User: What is the target, and what is its binding site like?

Advisor: It is the protein component of ribonuclease P from Xylella fastidiosa. The site spans helices, strands and loops, combining aromatic and aliphatic side chains with many positively charged ones.

User: Here is the target sequence: MNSCKRFPRSARICLRSEYYVAFEQGRRYSSVLLRLHHLPTSGPVRLGLVVSRRVDIRAVNRNRIKRALREVMRQIAYKLVPGDYVVVVRQTAKDVSNAELSVALLSLLRRIGALPLAPIDNAMLPFFERNCSRK

The starting design is a 64-residue minibinder: SEFDGMTEEEFMDEIVAVSEDLYDALMAGDQKKIAKHYAKFKRMTDYMGVSARIMFLHLNPDFQ

Modelled complex:
């Protein structure tokens, strides 16, 4: 399976109601820099990102953070547990580098069991429905 | 209104962040931060036309 250059539109949580479902029905996990809401589903991996002005007042920098975290998720989506992921960048991430935030995201995903500890090779994928966007 | 210039994405980001600040302040018992964050959260939910209590519980369902 070839990776996309971009996280596809259909794999982004865009609607306010979908964010609310993830908050209400998903499980909340917290770390120093991030909070994660994960709602397991039988559908594809989808991503919502929350970066407020408390992290950086400048919109260009908030969008740069979002792009960096989307890239991390894009690279690992094929081995994530399916479902909706909402990542909230906490105020404590003010002045933290994008690389450090990326490491924090991976660590959190491993801690909650959304990433397997052992690599999943491509031969295993036919037995598990892989739901990166196919639109 | 102070919110009219926000995109829907920016507004969503801000209300989630304010709700988490309010949650943290409530858990810490920090009355100054509670008053500050509740005031902003209330203005945002008024802008949306929804109950502050109901919205807070949707965003923080584990709150007592």
């Amino acid at each position: 399976m070839n990776s996309c250059k971009r996280f596809p539109r259909s794999a982004r949580i865009c609607l306010r109601s979908e964010y609310y479902v993830a908050f209400e029905q998903g499980r909340r996990y917290s770390s120093v820099l991030l909070r994660l809401h994960h709602l397991p589903t039988s559908g594809p991996v989808r991503l919502g990102l929350v970066v407020s002005r408390r992290v950086d007042i400048r919109a260009v920098n908030r969008n740069r953070i979002k792009r960096a975290l989307r890239e991390v998720m894009r690279q690992i989506a094929y081995k994530l547990v399916p479902g909706d992921y909402v990542v909230v960048v906490r105020q404590t991430a003010k002045d933290v580098s994008n690389a450090e935030l990326s490491v924090a995201l991976l660590s959190l995903l491993r801690r909650i069991g959304a990433l397997p500890l052992a690599p999943i090779d491509n031969a295993m994928l036919p037995f598990f429905e892989r739901n990166c966007s196919r639109k | 209104s102070e919110f009219d210039g926000m995109t829907e994405e920016e507004f969503m980001d801000e209300i989630v962040a304010v709700s988490e600040d309010l949650y943290d302040a409530l858990m810490a018992g920090d009355q100054k931060k509670i008053a500050k964050h509740y005031a902003k959260f209330k203005r945002m939910t008024d802008y949306m036309g929804v109950s502050a209590r109901i919205m807070f519980l949707h965003l923080n369902p584990d709150f007592q």

What are the outcomes based on?

Advisor: All structures and binding effects are computed predictions, not experimental measurements. Each variant is made from the best design so far and compared with it.

User: What happens with Glu14→Gln + Val16→Glu in the binder's first helix?

Advisor: Predicted affinity falls sharply. Originally, Glu14 lies against target Ser52 and Arg53, hydrogen-bonding to the latter's backbone, while Val16 nestles among target Phe23, Val50 and Val88. The variant cannot be placed reliably. Burying a charge in that nonpolar patch is a plausible cause, but the paired substitutions leave this open.

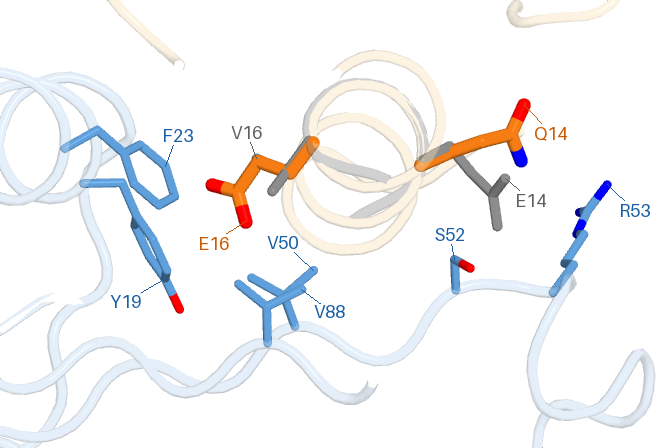
Binder Glu14→Gln + Val16→Glu overlaid on the earlier pose, with old side chains gray, new ones orange, and target residues including Phe23, Val50 and Arg53 blue. Only one of the repeated predictions is pictured each time, with dashes for its possible hydrogen bonds; the text counts only contacts that most of the models share.

User: What about His58→Tyr, in the third helix?

Advisor: It is predicted to impair binding severely. His58 hydrogen-bonds to target Glu24, and with tyrosine no dependable complex emerges. Tyrosine can also donate a hydrogen bond, but its longer reach may not fit here.

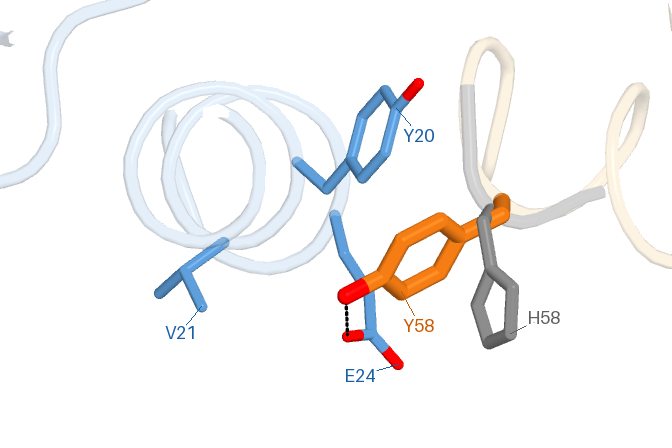
Binder His58→Tyr beside target Tyr20, Val21 and Glu24.

User: And Asp13→Tyr, in the first helix?

Advisor: Predicted affinity decreases greatly. Asp13 sits against target Val50 and Val51, hydrogen-bonds to the Val51 backbone and forms a salt bridge with target Lys66. The variant's placement is uncertain, but a bulky neutral ring seems a poor substitute for a small carboxylate serving both polar partners.

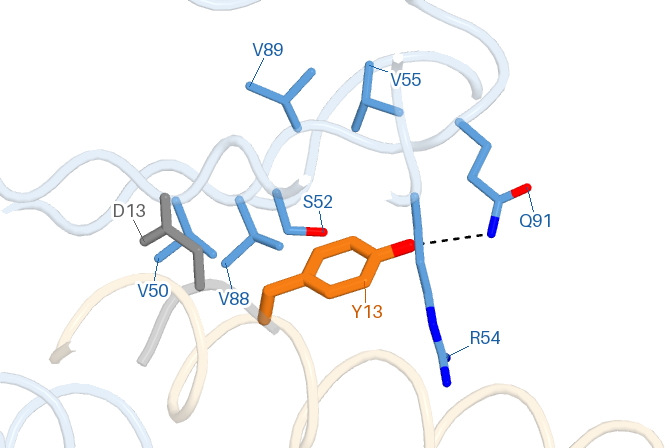
Binder Asp13→Tyr near target Val50, Ser52 and Arg54.

User: How does Asp13→Ile + His58→Phe fare?

Advisor: There is a large fall in predicted affinity, with no trustworthy pose. Isoleucine cannot reproduce aspartate's polar links to target Val51 and Lys66, nor phenylalanine the hydrogen bond to target Glu24. Either loss, or both, could be responsible.

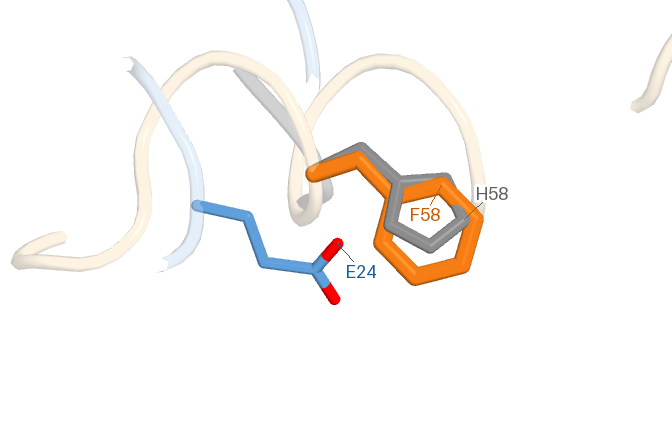
Binder His58→Phe overlaid on the earlier pose beside target Glu24.

User: What does Asp13→Leu + Glu20→Ala do?

Advisor: This pair is predicted to impair binding greatly. Glu20, two helical turns beyond Asp13, rests against target Val88 and pairs with target Arg35. The variant removes both acids and has no convincing bound arrangement, possibly because target Lys66 and Arg35 lose their countercharges.

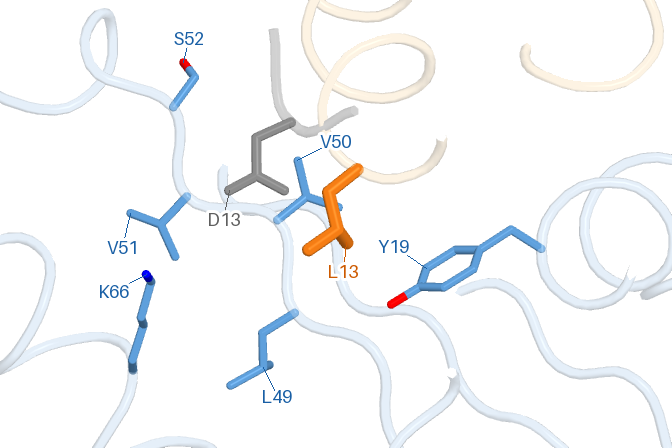
Binder Asp13→Leu near target Val50, Val51 and Lys66.

User: And Glu20→Lys alone?

Advisor: Predicted affinity falls steeply, and the binder's position becomes uncertain. A positive side chain replaces the acid that paired with target Arg35, probably turning attraction into repulsion. This single substitution shows that position 20 is sensitive in itself.

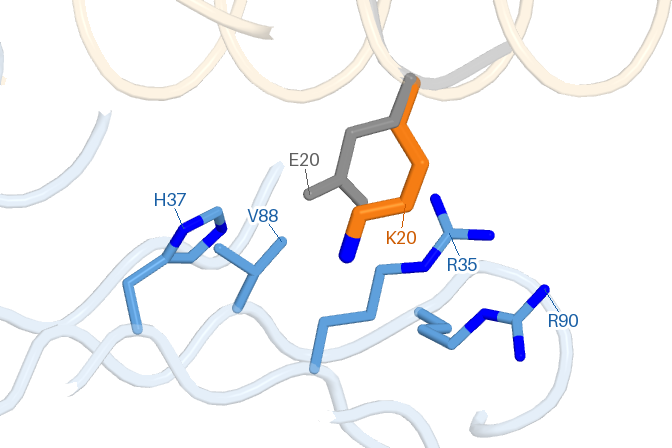
Binder Glu20→Lys overlaid on the earlier pose near target Arg35, His37 and Arg90.

User: What about Glu14→Gln + Asp62→Glu, the latter in the binder's tail?

Advisor: Predicted affinity is essentially unchanged, so the starting design stays. Gln14 gives up the contacts with target Ser52 and Arg53, and Glu62 has no lasting partner where aspartate grazed target Arg28. The binder shifts, losing links such as Glu10 to target Arg62 but gaining others, including Glu9 to target Arg70, which may compensate. Tolerance of Gln14 here suggests that Val16→Glu was the main problem earlier.

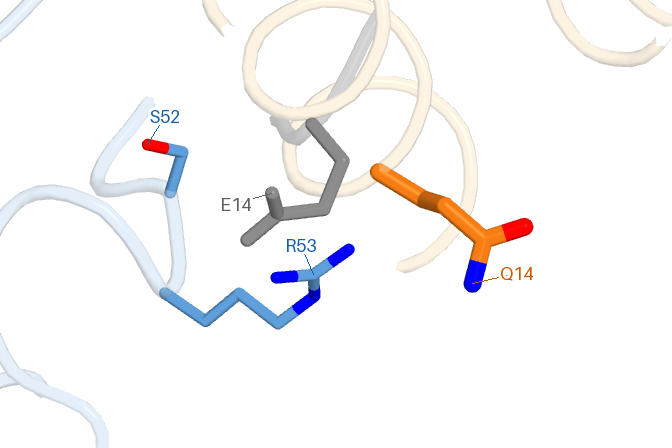
Binder Glu14→Gln beside target Ser52 and Arg53.

User: How does Leu59→Glu, in the third helix, compare?

Advisor: Predicted affinity decreases. Leucine leans on the rings of target Tyr20 and Phe23, and its backbone hydrogen-bonds to target Arg28. Glutamate only brushes Phe23, and the binder moves, breaking links from Asp24 to target Arg90 and His58 to target Glu24. This aromatic surface apparently prefers a nonpolar neighbour.

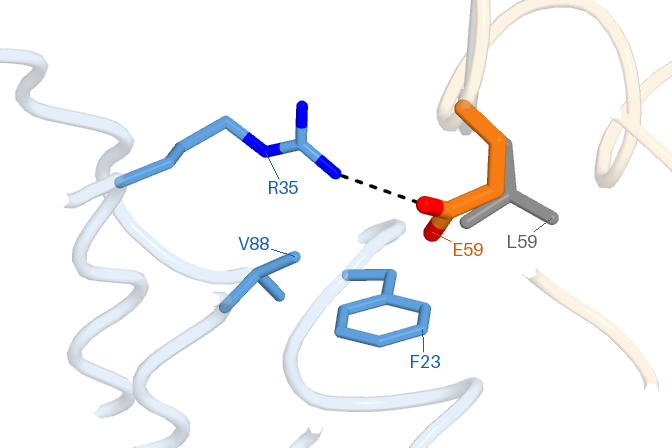
Binder Leu59→Glu near target Phe23, Arg35 and Val88, with the old binder overlaid on the new pose.

User: What follows from Glu10→Lys + Glu20→Arg, both in the first helix?

Advisor: Binding is predicted to be badly impaired. These glutamates formed salt bridges with target Arg62 and Arg35, respectively. No reliable complex is available to inspect, but reversing both charges probably sets the helix against an already positive surface.

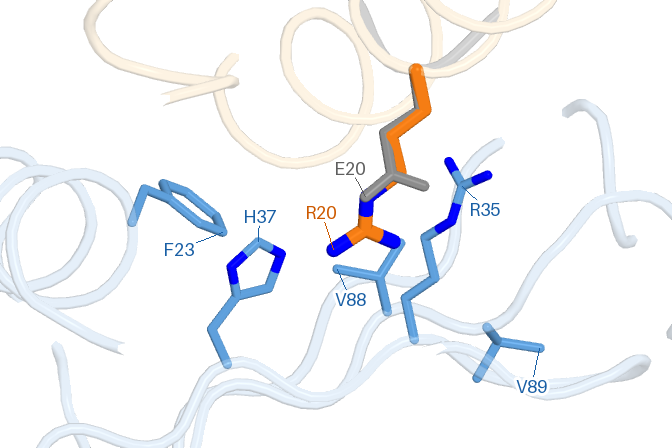
Binder Glu20→Arg overlaid on the earlier pose near target Arg35, His37 and Val88.

User: And Ile54→Lys, in the third helix?

Advisor: Predicted affinity rises, making this the best design so far. Neither isoleucine nor lysine keeps a contact with the target. Elsewhere, Glu20 gains a salt bridge to target Arg28 and His58 settles against target Tyr20, while Glu14 loses its packing against target Ser52 and Arg53. The effect appears indirect, and the contacts do not reveal its cause. Lys54 is carried forward.

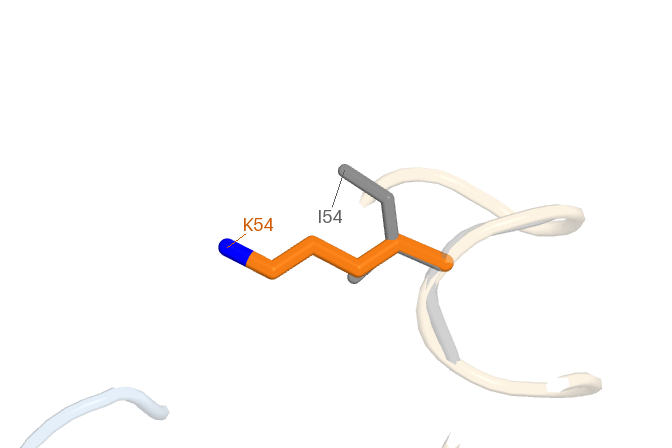
Binder Ile54→Lys, with the old binder overlaid on the new pose and no target residue near enough to draw.

User: What happens with Glu20→Tyr + Gly49→Leu?

Advisor: Predicted affinity falls far below that of the Lys54 design, and no clear pose is found. Glu20 was bridging target Arg28 and Arg35 and hydrogen-bonding to target His37, a network that neutral tyrosine is unlikely to sustain. Gly49 had no persistent target contact, though replacing it could strain its loop.

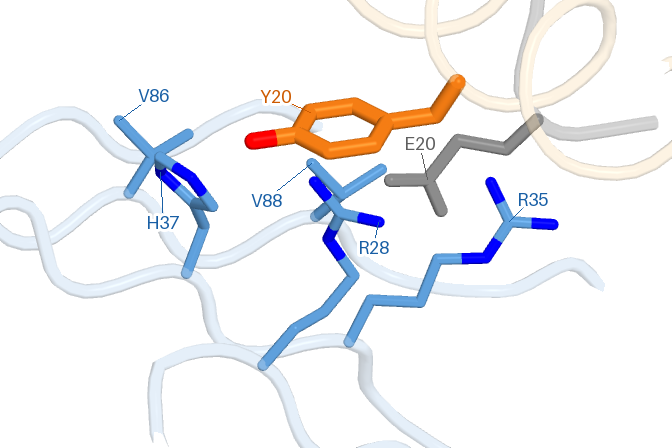
Binder Glu20→Tyr among target Arg28, Arg35 and His37.

User: How about Val16→Leu + Asn60→Leu?

Advisor: Together they are predicted to impair binding severely. Position 16 keeps target Val50 but trades target Phe23 for Tyr19, while loop position 60 loses its hydrogen bond to target Arg28. The binder shifts, separating Asp24 from target Arg90 and Pro61 from target Phe23. Extra bulk at 16 might displace the helix, but the two effects cannot be separated.

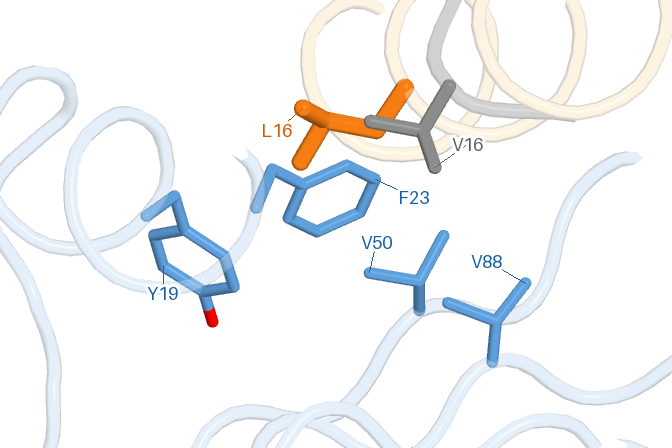
Binder Val16→Leu among target Tyr19, Phe23, Val50 and Val88.

User: What does Leu59→Arg do?

Advisor: Predicted affinity decreases sharply. Leucine's contacts with target Tyr20 and Phe23 dwindle to a glancing touch on Phe23. In the altered pose, Glu14 regains packing against target Ser52 and Arg53, but Asp24 loses target Arg90. Both charges have now fared poorly at 59, suggesting that leucine's hydrophobic character matters.

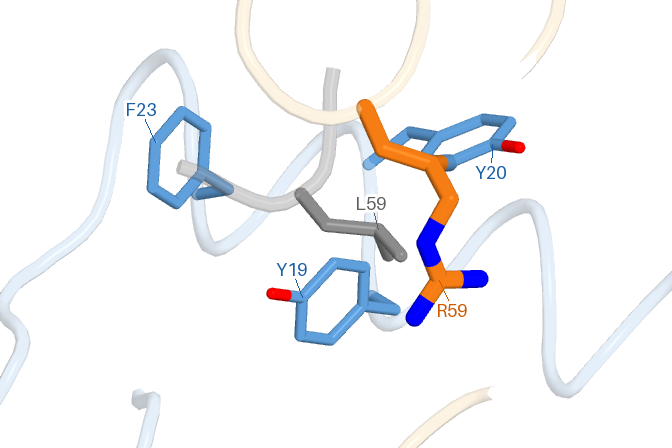
Binder Leu59→Arg beside target Tyr19, Tyr20 and Phe23.

User: And Glu8→Lys + Glu20→Lys?

Advisor: Predicted affinity falls a long way, leaving the binding geometry unresolved. Glu8, early in the first helix, only skimmed target Ser10, whereas Glu20 paired with target Arg28 and Arg35. Given its earlier effect alone, Lys20 could account for the result; the contribution of Lys8 is unknown.

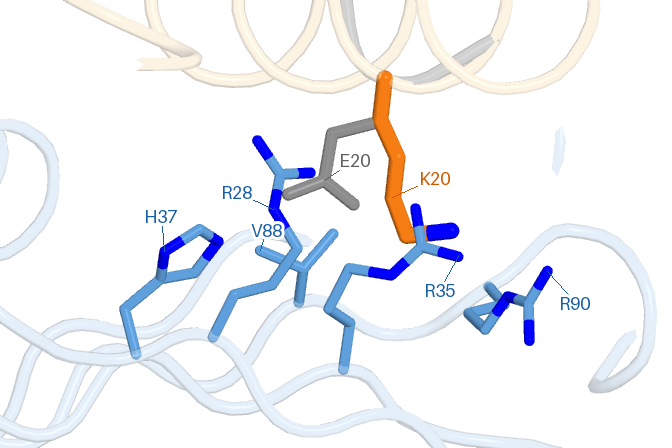
Binder Glu20→Lys overlaid on the earlier pose near target Arg28, Arg35 and Arg90.

User: What about Asp13→Leu by itself?

Advisor: It is predicted to impair binding greatly, with no credible placement on the target. Leucine branches like aspartate but can neither hydrogen-bond through its side chain to the target Val51 backbone nor pair with target Lys66. Those missing polar interactions would also fit the tyrosine and isoleucine results.

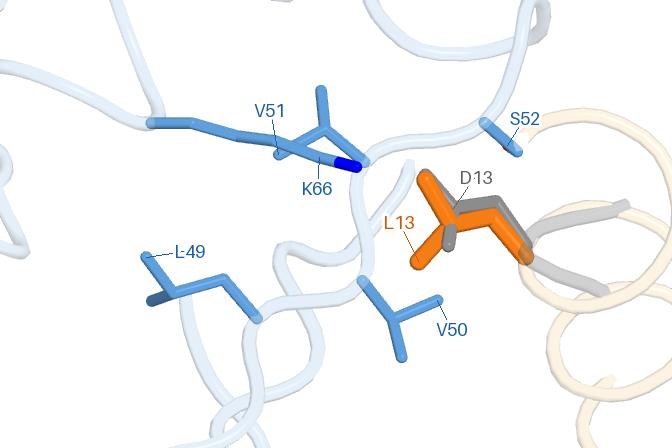
Binder Asp13→Leu overlaid on the earlier pose near target Val50, Val51 and Lys66.

User: How does Glu14→Asp + Asn60→Phe fare?

Advisor: This variant is predicted to improve binding and becomes the best design so far. Glu14 hydrogen-bonded to the backbone of target Arg53; the shorter aspartate lies against that arginine and forms a salt bridge. Phe60 loses asparagine's bond to target Arg28 without finding another stable partner.

The binder also repositions. Glu8 now engages target Arg16 through packing, a salt bridge and a bond to its backbone, while Glu10 leaves target Arg62 and Val16 leaves target Phe23. The new charge pairs may explain the gain, but neither substitution can be credited alone. Both are carried forward.

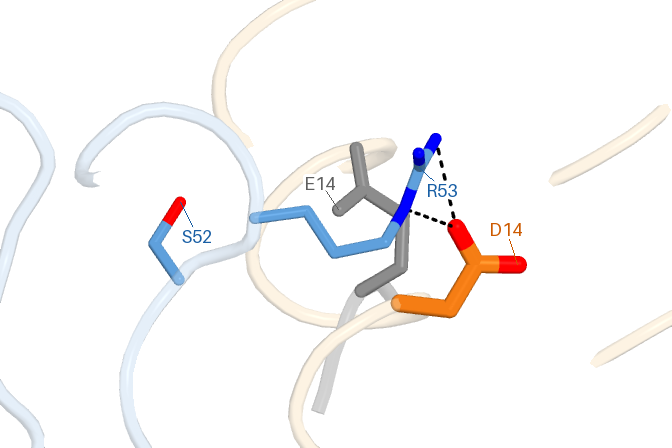
Binder Glu14→Asp beside target Ser52 and Arg53.

User: What happens with Glu9→Trp, in the first helix?

Advisor: Predicted affinity decreases steeply. Glu9 forms salt bridges with target Lys66 and Arg70, whereas the variant has no well-defined pose. Tryptophan removes the complementary charge, and its large ring may also crowd the site.

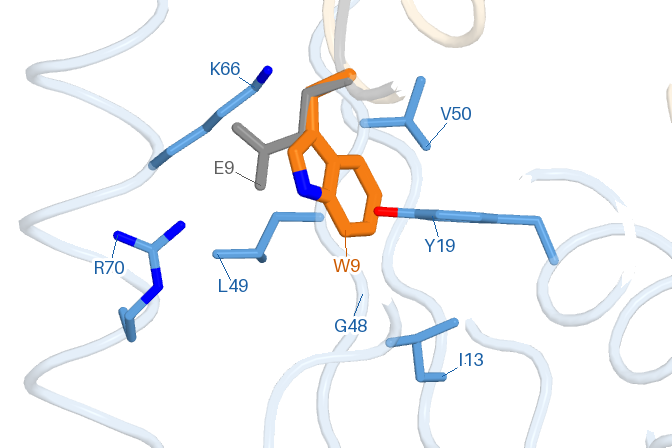
Binder Glu9→Trp overlaid on the earlier pose near target Tyr19, Lys66 and Arg70.

User: And Met12→Ile + Met55→Phe, in the first and third helices?

Advisor: Predicted affinity holds about level, and neither is kept. Ile12 retains target Arg16, Tyr19 and Val50 but no longer reaches Phe23. Phe55 covers target Tyr20 and Phe23 as methionine did. Elsewhere, Asp21 gains a salt bridge to target Arg53, while Asp13 loses its links to target Arg53 and Arg62. Both replacements seem to preserve enough nonpolar contact.

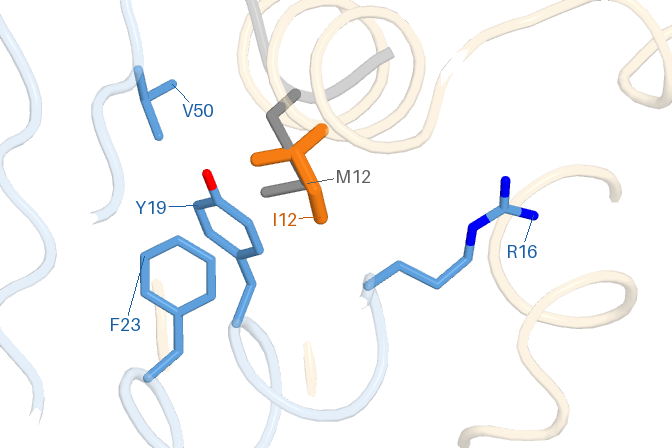
Binder Met12→Ile among target Arg16, Tyr19, Phe23 and Val50.

User: What about Met12→Ile alone?

Advisor: Predicted affinity again changes little, so Met12 stays. The same contact with target Phe23 disappears, with the same exchanges at binder Asp13 and Asp21. Methionine's extra reach therefore looks dispensable, and Phe55 appears to have been roughly neutral alongside Ile12.

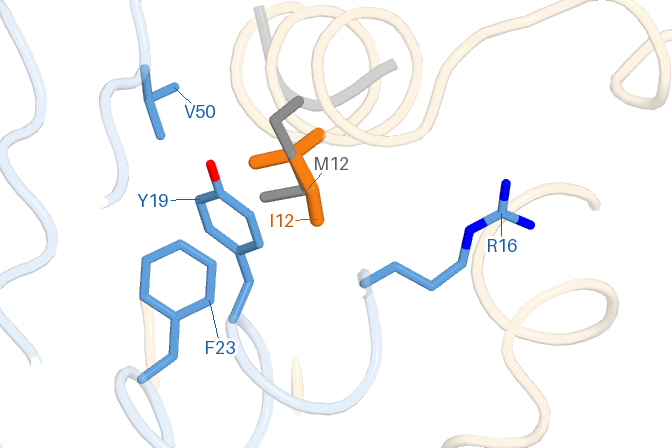
Binder Met12→Ile with target Arg16, Tyr19, Phe23 and Val50.

User: Which design is best overall?

Advisor: It carries Glu14→Asp + Ile54→Lys + Asn60→Phe. Its predicted binding is far better than the starting design's, and its interface is modelled with confidence.

Its sequence is: SEFDGMTEEEFMDDIVAVSEDLYDALMAGDQKKIAKHYAKFKRMTDYMGVSARKMFLHLFPDFQ

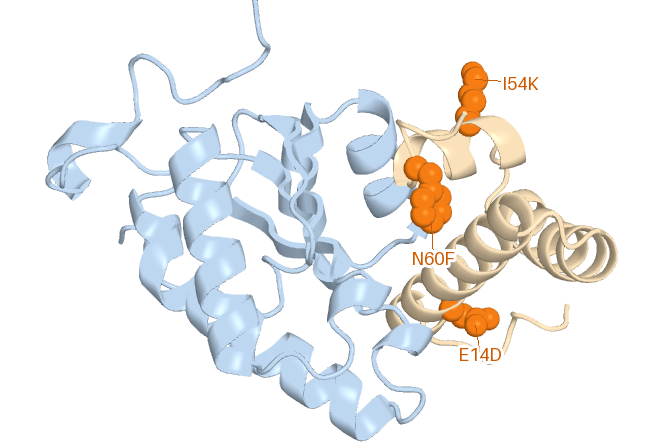
The whole final complex, with the target pale blue, the binder pale orange and side chains that differ from the start as orange spheres.

User: What does this target want from a binder?

Advisor: The predictions favor an acidic first helix along the target's positive surface. In the final model, binder Glu8 pairs with target Arg16, Glu9 with target Lys66 and Arg70, Asp14 with target Arg53, and Asp21 and Asp24 with target Arg54. Binder Asp13 links target Arg62, Lys66 and the Val51 backbone. Single substitutions most clearly support acids at binder positions 9, 13 and 20, although Glu20 was varied only before it moved to hydrogen-bond with target Ser52 and Gln91.

They also favor nonpolar side chains over target Tyr19, Tyr20, Phe23, Val50 and Val88: methionine or isoleucine at binder position 12, probably a compact valine at 16, and methionine or phenylalanine at 55. Binder His58, which ends up hydrogen-bonded to target Tyr20, is preferred to tyrosine. Leucine is preferred to a charged residue at 59, though its final contact is through its backbone to target Arg35. Binder Lys54 and Phe60 belong to the favored design without holding the target directly.

The predictions argue against swapping the key acids for positive or hydrophobic residues, and against placing a charge where the binder covers the target's aromatic patch.